The target is a G domain-containing protein from Pseudomonadota.

Target sequence: MRKVFLLTGFNNWGKTTLIYDLFGKRRFLKHIPHVYSGKNFCVIPQSNDDLGEPGYIDAYKDRVNKALSNWGTPGYIFSAFCPTKEPTNDSSRIISSIYSGDNVYIIPIVYKWCGHAKLILPKIEDYYKMHKNVQVHPLSSKMTGTPKLKELQKVIAPLL

Starting nanobody (VHH) sequence: EVQLVESGGGLVQPGGSLRLSCAASGFTFQDSYDHWVRQAPGKGLEWIGRIFNEGNRLYAPSLKSLVTISRDNSKNTLYLQMNSLRAEDTATYYCVRSEVIFGIREWAHWGQGTTVTVSS

Predicted starting complex, target first:
């Protein structure tokens, strides 16, 4: 079963920087695998907030199709994600439409990088609990930079 | 309390242009999204686009070349510029503000709407 890691937060919460640091690169070409911990990932660096719901779904399809054409069926997806409940951009609907057959790991960035804003974890968990295939694994620290990257690595290691 | 009031609707001829305004009051300057949506008579809601803070814009692909969303933070006012108007653009137009409510971003506040009629 495919494993999908959704690094979840709002714009300017550090999603992009963490993805760059995790994979050691700033560009994610569509027709090559991106290796982390010996696994070949398809990486979707822009969230449904950056692209909107239809744009995010299109980006997913494009990257998976490019993978199939060039290197194989992705067993691992790593994506930026935004916890939206809007009629035209609903993160729960995205999961149902393209990730329903996967093991989905939502990884909330609990604190904005500045420390002034915070996700309410029970509300995040409650919003996604309708999905039997979803687990929530938070990054709960206020750390930034390399310590935050190490936190992310520790959270995802047992899930790989 | 957030209040949103649309204005600028009315009758326009096909091919014309119109600028709608949405005056906002009672909101904070936290990370917020402002949307334009419309509803043609007898149809469902159609999302037009949104703006985040000062300039991060996203539009429905079918409308991208026809509309522009802007915001004047000093006047706390959202704008929708529409060009090359056609009969199918006849609708009630709403502004909507998204807010983060307990860690989830959702549509929290709606205006009452302003009606645009495109007819010769």
């Amino acid at each position: 079963m495919r494993k999908v890691f959704l690094l979840t937060g709002f714009n300017n919460w550090g999603k992009t920087t963490l993805i760059y640091d995790l994979f050691g690169k700033r560009r994610f070409l569509k027709h090559i695998p991106h290796v982390y911990s010996g696994k070949n990932f398809c990486v979707i660096p822009q969230s449904n907030d950056d692209l909107g719901e239809p744009g995010y779904i299109d980006a997913y399809k494009d990257r998976v199709n490019k993978a199939l054409s060039n290197w194989g069926t992705p067993g691992y997806i790593f994506s930026a994600f935004c916890p939206t409940k809007e009629p035209t951009n609903d993160s729960s609907r995205i999961i149902s439409s393209i990730y329903s057959g996967d093991n989905v790991y939502i990884i909330p960035i609990v604190y904005k990088w500045c420390g002034h804003a915070k996700l309410i974890l029970p509300k995040i968990e409650d919003y996604y609990k309708m999905h039997k295939n979803v687990q929530v694994h938070p990054l709960s620290s206020k750390m930034t930079g390399t310590p935050k990257l190490k936190e992310l690595q520790k959270v995802i290691a047992p899930l790989l | 309390e957030v209040q949103l009031v649309e204005s600028g609707g009315g009758l326009v001829q096909p091919g014309g242009s119109l600028r709608l305004s949405c005056a906002a009051s009672g909101f904070t300057f936290q990370d917020s999204y402002d949307h334009w949506v419309r509803q043609a008579p007898g149809k469902g809601l159609e999302w037009i686009g949104r703006i985040f803070n000062e300039g991060n814009r996203l539009y429905a692909p079918s409308l991208k070349s026809l509309v522009t969303i802007s915001r004047d933070n000093s006047k706390n006012t959202l704008y929708l510029q529409m060009n090359s108007l056609r009969a199918e653009d006849t609708a009630t137009y709403y502004c909507v503000r998204s807010e983060v409510i307990f860690g989830i971003r959702e549509w929290a506040h709606w205006g009452q709407g302003t009606t645009v009629t495109v007819s010769s």

Every structure here is a prediction, and every binding outcome is inferred from those models rather than measured.

The first variant carries R105→G in the nanobody's CDR3. The arginine forms salt bridges with the target's D49 and E86 and rests against F10, T84 and E86, while its backbone hydrogen-bonds to the backbone of P83 and K85. Computed binding holds about level, and the starting design remains the template, the best design so far and the base for the next variant. Glycine gives up the side-chain contacts but keeps the backbone bonds, which suggests that the main chain does much of the work here.

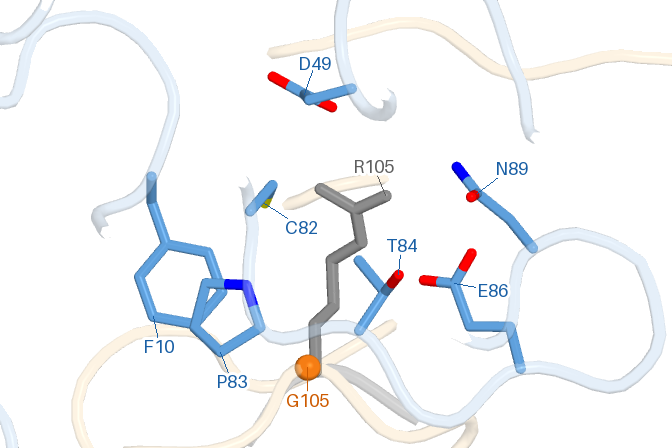
R105→G is shown near target residues F10, D49, P83 and E86, with the old side chain in gray, the new one in orange and the target's residues in blue. These views use one predicted model apiece and draw its polar contacts as dashes; the text follows the consensus of the predictions, so the two can differ.

W107→N replaces a CDR3 tryptophan that lies against the target's E86, P87 and T88. The variant ranks worse than the template. It has no reliable predicted pose, so there are no new contacts to read, but a small polar amide is probably a poor substitute for a broad ring covering this target loop.

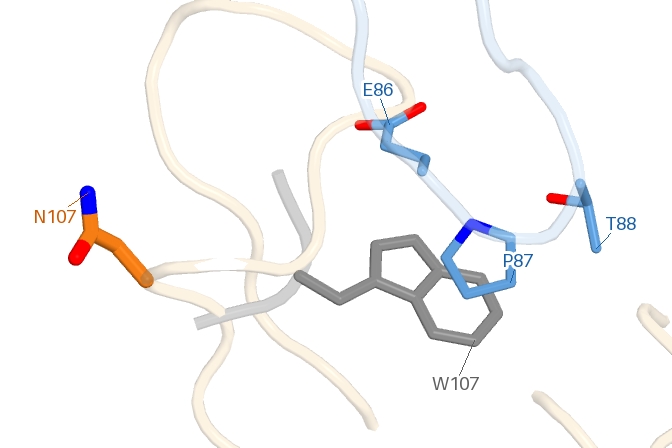
W107→N is laid onto the earlier design's pose, beside target residues E86, P87 and T88.

G103→I adds a branched side chain to CDR3, where glycine only grazes the target's F10, P83, L119, I120 and I124. This variant underperforms in silico and cannot be placed on the target with confidence. The surroundings are hydrophobic, but they may leave too little room for isoleucine.

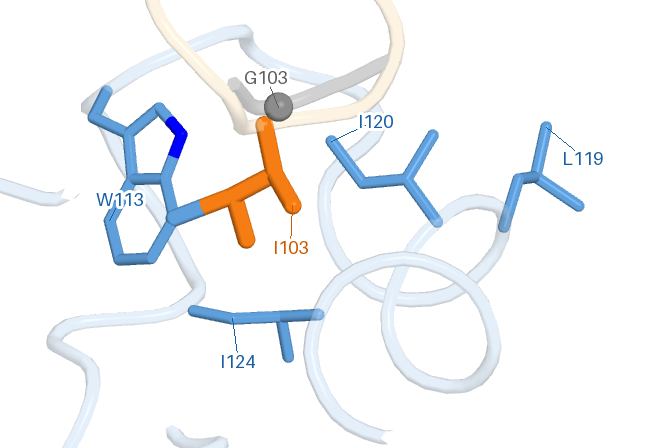
G103→I appears with target residues W113, L119, I120 and I124.

R105→N puts a short, neutral amide in place of the arginine that pairs with the target's D49 and E86. Predicted binding is weaker, and the pose is uncertain. Lost charge alone is an unlikely cause, since glycine is tolerated. Asparagine may instead disturb the backbone pairing without reaching the acidic partners.

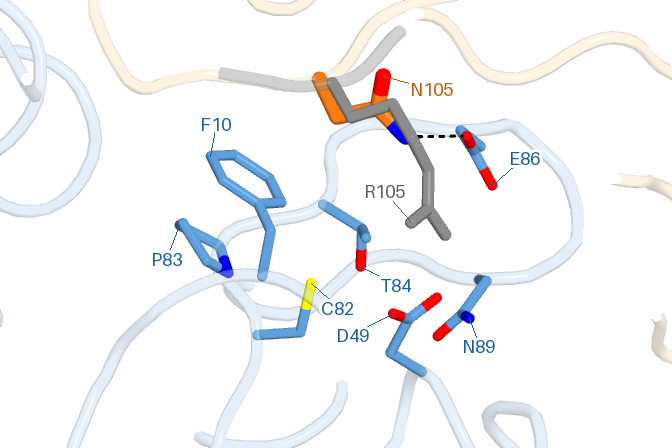
R105→N is drawn among target residues F10, D49, P83, T84 and E86.

G103→S places a small hydroxyl side chain at the glycine that skims the target's L119, I120 and I124. The modelled interface improves greatly, and this variant becomes the template. Serine nestles against L119 and I124 and hydrogen-bonds to the backbone of I120, while the neighbouring binder residue I104 gains packing against the target's P83 and T84. Serine seems to fill a small gap and satisfy a backbone polar group, which could steady this part of CDR3.

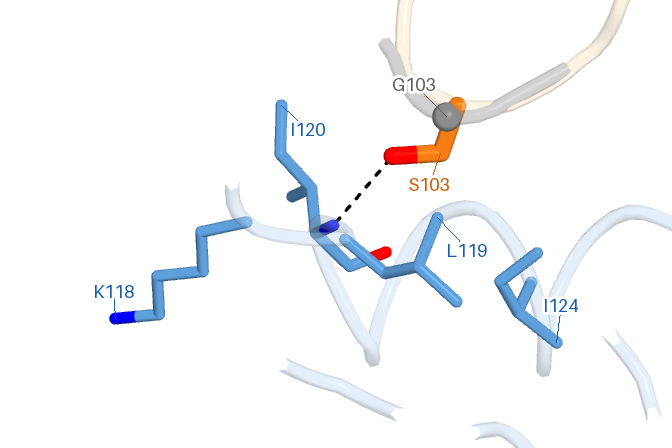
G103→S sits beside target residues K118, L119, I120 and I124.

W107→I trades the ring covering the target's E86, P87 and T88 for a smaller hydrophobic group. Computed binding goes down sharply. Isoleucine still touches E86 and P87 but no longer reaches T88, and a new salt bridge from binder R50 to target D49 does not make up the difference. Together with the asparagine result, this suggests that the position needs tryptophan's breadth, and that hydrophobicity alone is not enough.

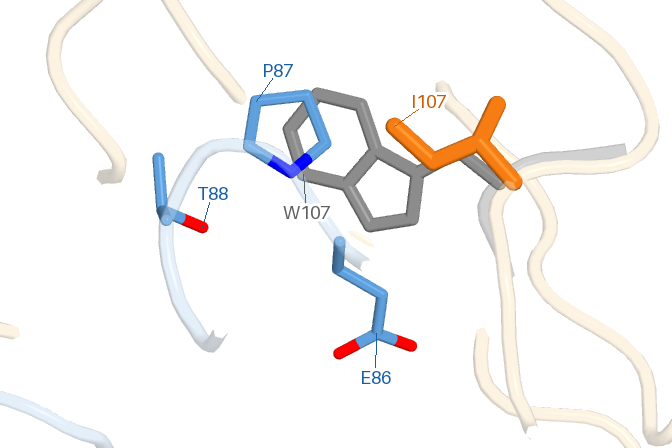
W107→I is shown against target residues E86, P87 and T88.

S103→F + R105→Y brings aromatic rings into CDR3. In the template, the serine fits against the target's L119, I120 and I124, and the arginine pairs with D49 and E86. The variant ranks far worse and yields no dependable pose. Crowding is plausible at either position, though this variant cannot separate their effects.

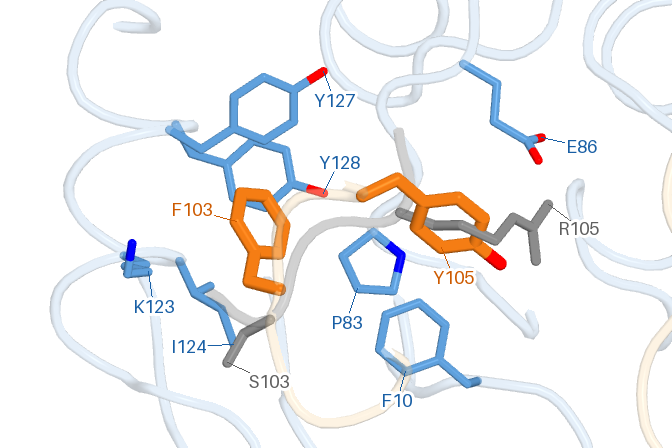
S103→F + R105→Y appears with target residues F10, P83, E86, K123, I124 and Y127.

E106→W changes a CDR3 glutamate that leans on the target's K85. The modelled interface deteriorates. Tryptophan leans on the same lysine and nothing else shifts, so the contacts do not explain the drop.

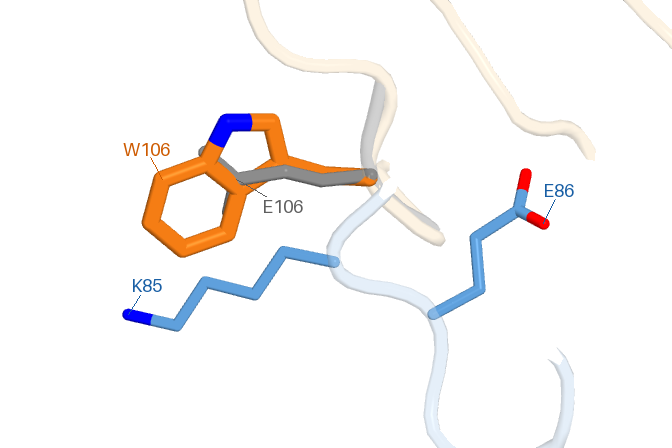
E106→W is drawn next to target residues K85 and E86.

R50→K + L58→I makes conservative substitutions in CDR2, where the arginine hydrogen-bonds to the backbone of target D49 and the leucine touches target L51. The ranking is essentially unchanged, so the template stays. Lysine keeps the hydrogen bond and adds a salt bridge to D49, and isoleucine touches the target's D50 as well as L51. Losses elsewhere may offset these gains, among them the hydrogen bond from binder Y33 to target N11 and the salt bridge from binder R105 to target E86.

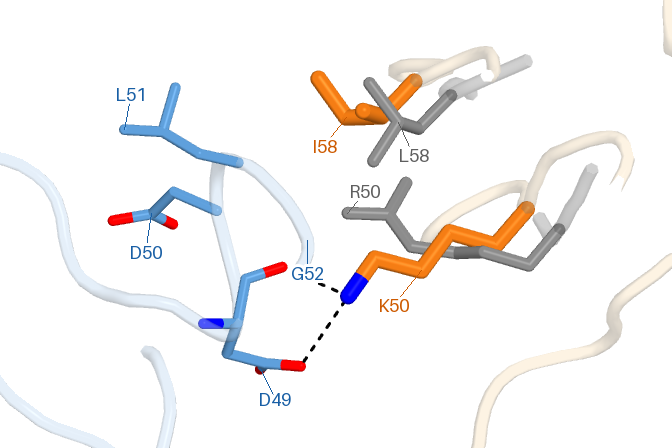
R50→K + L58→I is shown along target residues D49, D50, L51 and G52.

E54→D shortens an acidic CDR2 side chain that has no lasting contact with the target. The variant outperforms the template in silico and takes its place. Aspartate makes no lasting contact either, while binder R105 gains packing against target F10 and loses its salt bridge to E86. An indirect effect on loop shape is possible, but the contacts offer no clear reason for the gain.

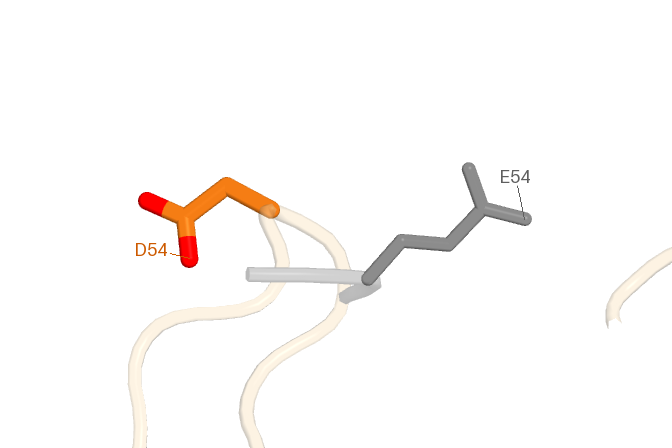
E54→D is shown with no target residue near enough to be drawn.

S103→M puts a long, flexible side chain in place of the serine that touches the target's L119 and I124 and bonds to the backbone of I120. Predicted binding is much weaker. Methionine reaches the target's W13, I120 and I124, but the hydrogen bond is gone, and binder I104 loses its packing against target P83 and T84. As with isoleucine, the likely lesson is that a hydrophobic neighbourhood does not always have room for a larger hydrophobic residue.

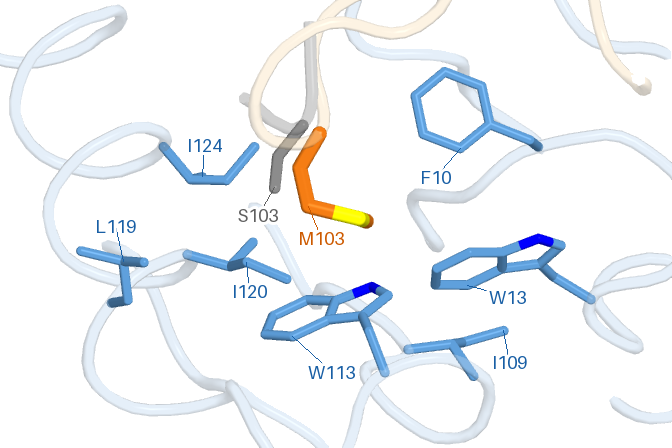
S103→M sits among target residues F10, W13, L119, I120 and I124.

E106→R reverses the charge of the glutamate resting on the target's K85. Computed binding barely moves, and the substitution is not carried forward. Arginine still lies against K85, despite bringing like charges together. Charge pairing therefore seems to matter little here, and a flexible polar side chain may simply be easier to accommodate than tryptophan's rigid ring.

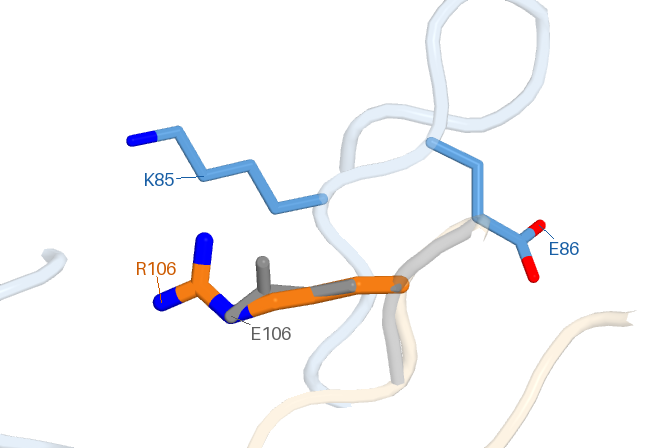
E106→R appears beside target residues K85 and E86.

D31→E + I104→V lengthens a CDR1 aspartate that only brushes the target's K112, and trims a CDR3 isoleucine seated against the target's P83, T84, K85 and Y127. The pair ranks worse. Glutamate gains a salt bridge to K112 and a hydrogen bond to target W13, but valine misses P83, and binder F102 loses contact with target I120. The lost CDR3 packing may outweigh the new polar contacts, although neither substitution is tested alone.

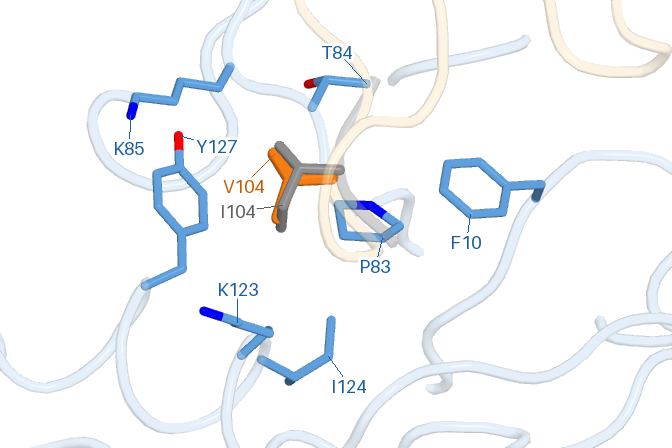
I104→V is drawn with target residues P83, T84, K85 and Y127.

S98→R replaces a small CDR3 residue that hydrogen-bonds to the target's E86. The variant underperforms by a wide margin in silico, with no trustworthy pose. An arginine near a glutamate looks attractive on charge alone, but the space that holds serine probably cannot take so long a side chain.

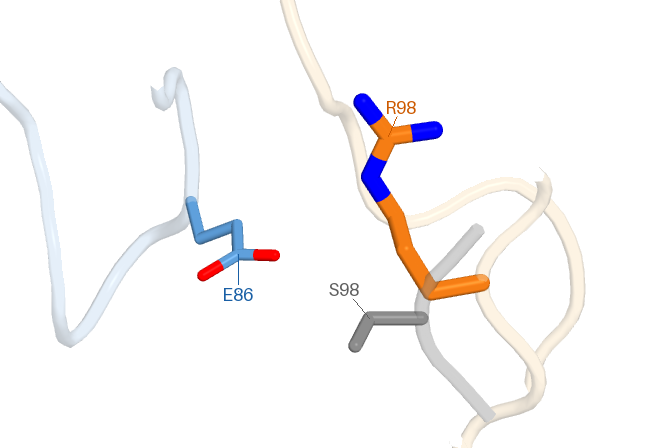
S98→R is shown next to target residue E86.

Y33→V + R57→T alters CDR1 and CDR2 together. The tyrosine hydrogen-bonds to the target's N11 and D49 and presses against D49, whereas the arginine has no persistent target contact. Computed binding goes up, and both substitutions enter the template. Neither new residue makes steady contact itself, but binder D31 now meets target F10, binder F52 meets target D49, and binder R105 regains its salt bridge to E86 while losing its packing there. Removing the tyrosine may let its neighbours settle closer, though the gain cannot be assigned to either substitution.

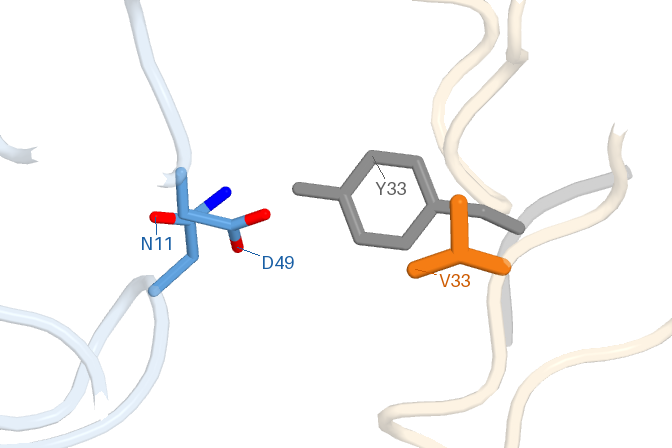
Y33→V appears with target residues N11 and D49.

R105→Y, this time on its own, replaces the arginine that touches the target's F10 and T84, bridges to D49 and E86, and pairs with the backbone of P83 and K85. Predicted binding is far weaker, and no convincing pose emerges. Given that glycine is tolerated in the starting design and asparagine is not, the trouble may be a side chain that fits badly enough to disrupt the backbone pairing.

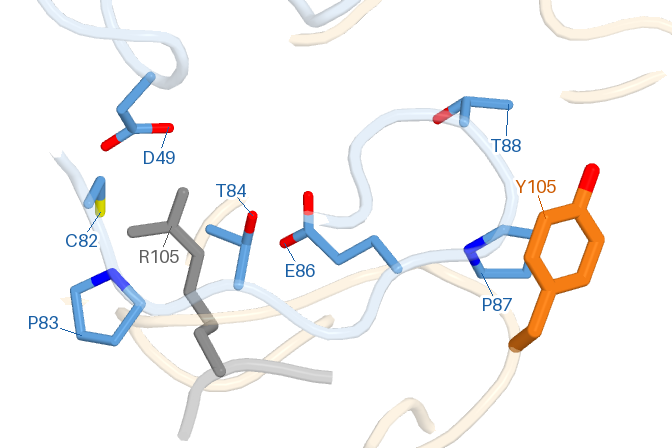
R105→Y is laid onto the earlier design's pose, near target residues D49, P83, T84 and E86.

S98→N modestly enlarges the serine that both touches and hydrogen-bonds to the target's E86. The modelled interface deteriorates markedly. Asparagine keeps a hydrogen bond to E86 but loses the close packing, and binder D31 comes away from target F10. Along with the arginine result, this points to a tight site where size matters as well as hydrogen bonding.

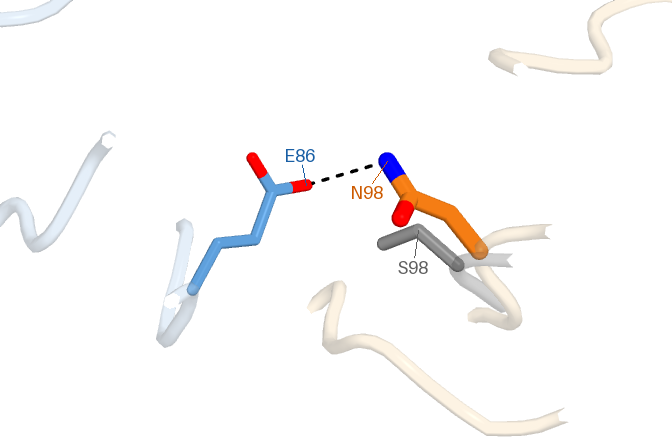
S98→N is drawn beside target residue E86.

The best design overall carries Y33→V + E54→D + R57→T + G103→S. It ranks far better than the starting nanobody, and its interface is predicted with confidence.

Its sequence is: EVQLVESGGGLVQPGGSLRLSCAASGFTFQDSVDHWVRQAPGKGLEWIGRIFNDGNTLYAPSLKSLVTISRDNSKNTLYLQMNSLRAEDTATYYCVRSEVIFSIREWAHWGQGTTVTVSS

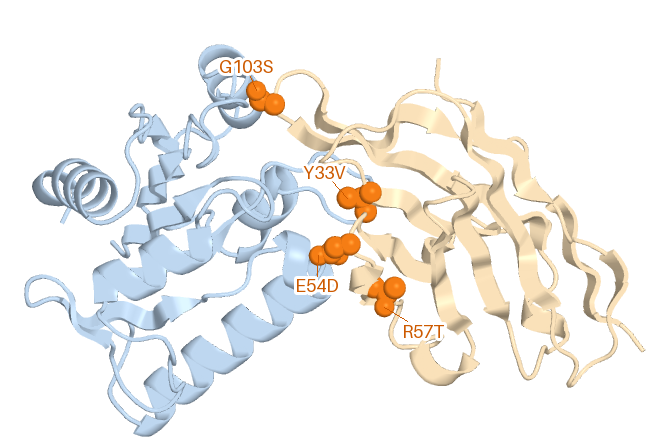
The whole final complex is shown with the target in pale blue, the binder in pale orange and the side chains that differ from the start as orange spheres.

Against this target, the predictions favor an interface carried by CDR3, which follows the target loop from P83 to T88 and reaches the patch formed by L119, I120, K123, I124 and Y127. They favor serine at binder positions 98 and 103, where a small side chain can pack closely and hydrogen-bond to target E86 and the backbone of I120, respectively. Tryptophan is preferred at binder position 107 to span target E86 through T88. Isoleucine at 104 is worth keeping for its fit against target P83 through K85 and Y127, though that evidence comes from a paired substitution. Binder position 105 appears to need its backbone pairing with target P83 and K85, which arginine supports and glycine also preserves in the starting design.

The models are more permissive elsewhere. Binder position 106 accepts either charge, and positions 50 and 58 tolerate a conservative pair of swaps. Aspartate is favored at 54, as is valine at 33 together with threonine at 57, although none of these touches the target steadily. What the predictions disfavor is a larger residue than serine at 98 or 103, a smaller one than tryptophan at 107, asparagine or tyrosine at 105, and tryptophan at 106. Across these variants, a close fit along CDR3 is a better guide to predicted binding than an added salt bridge.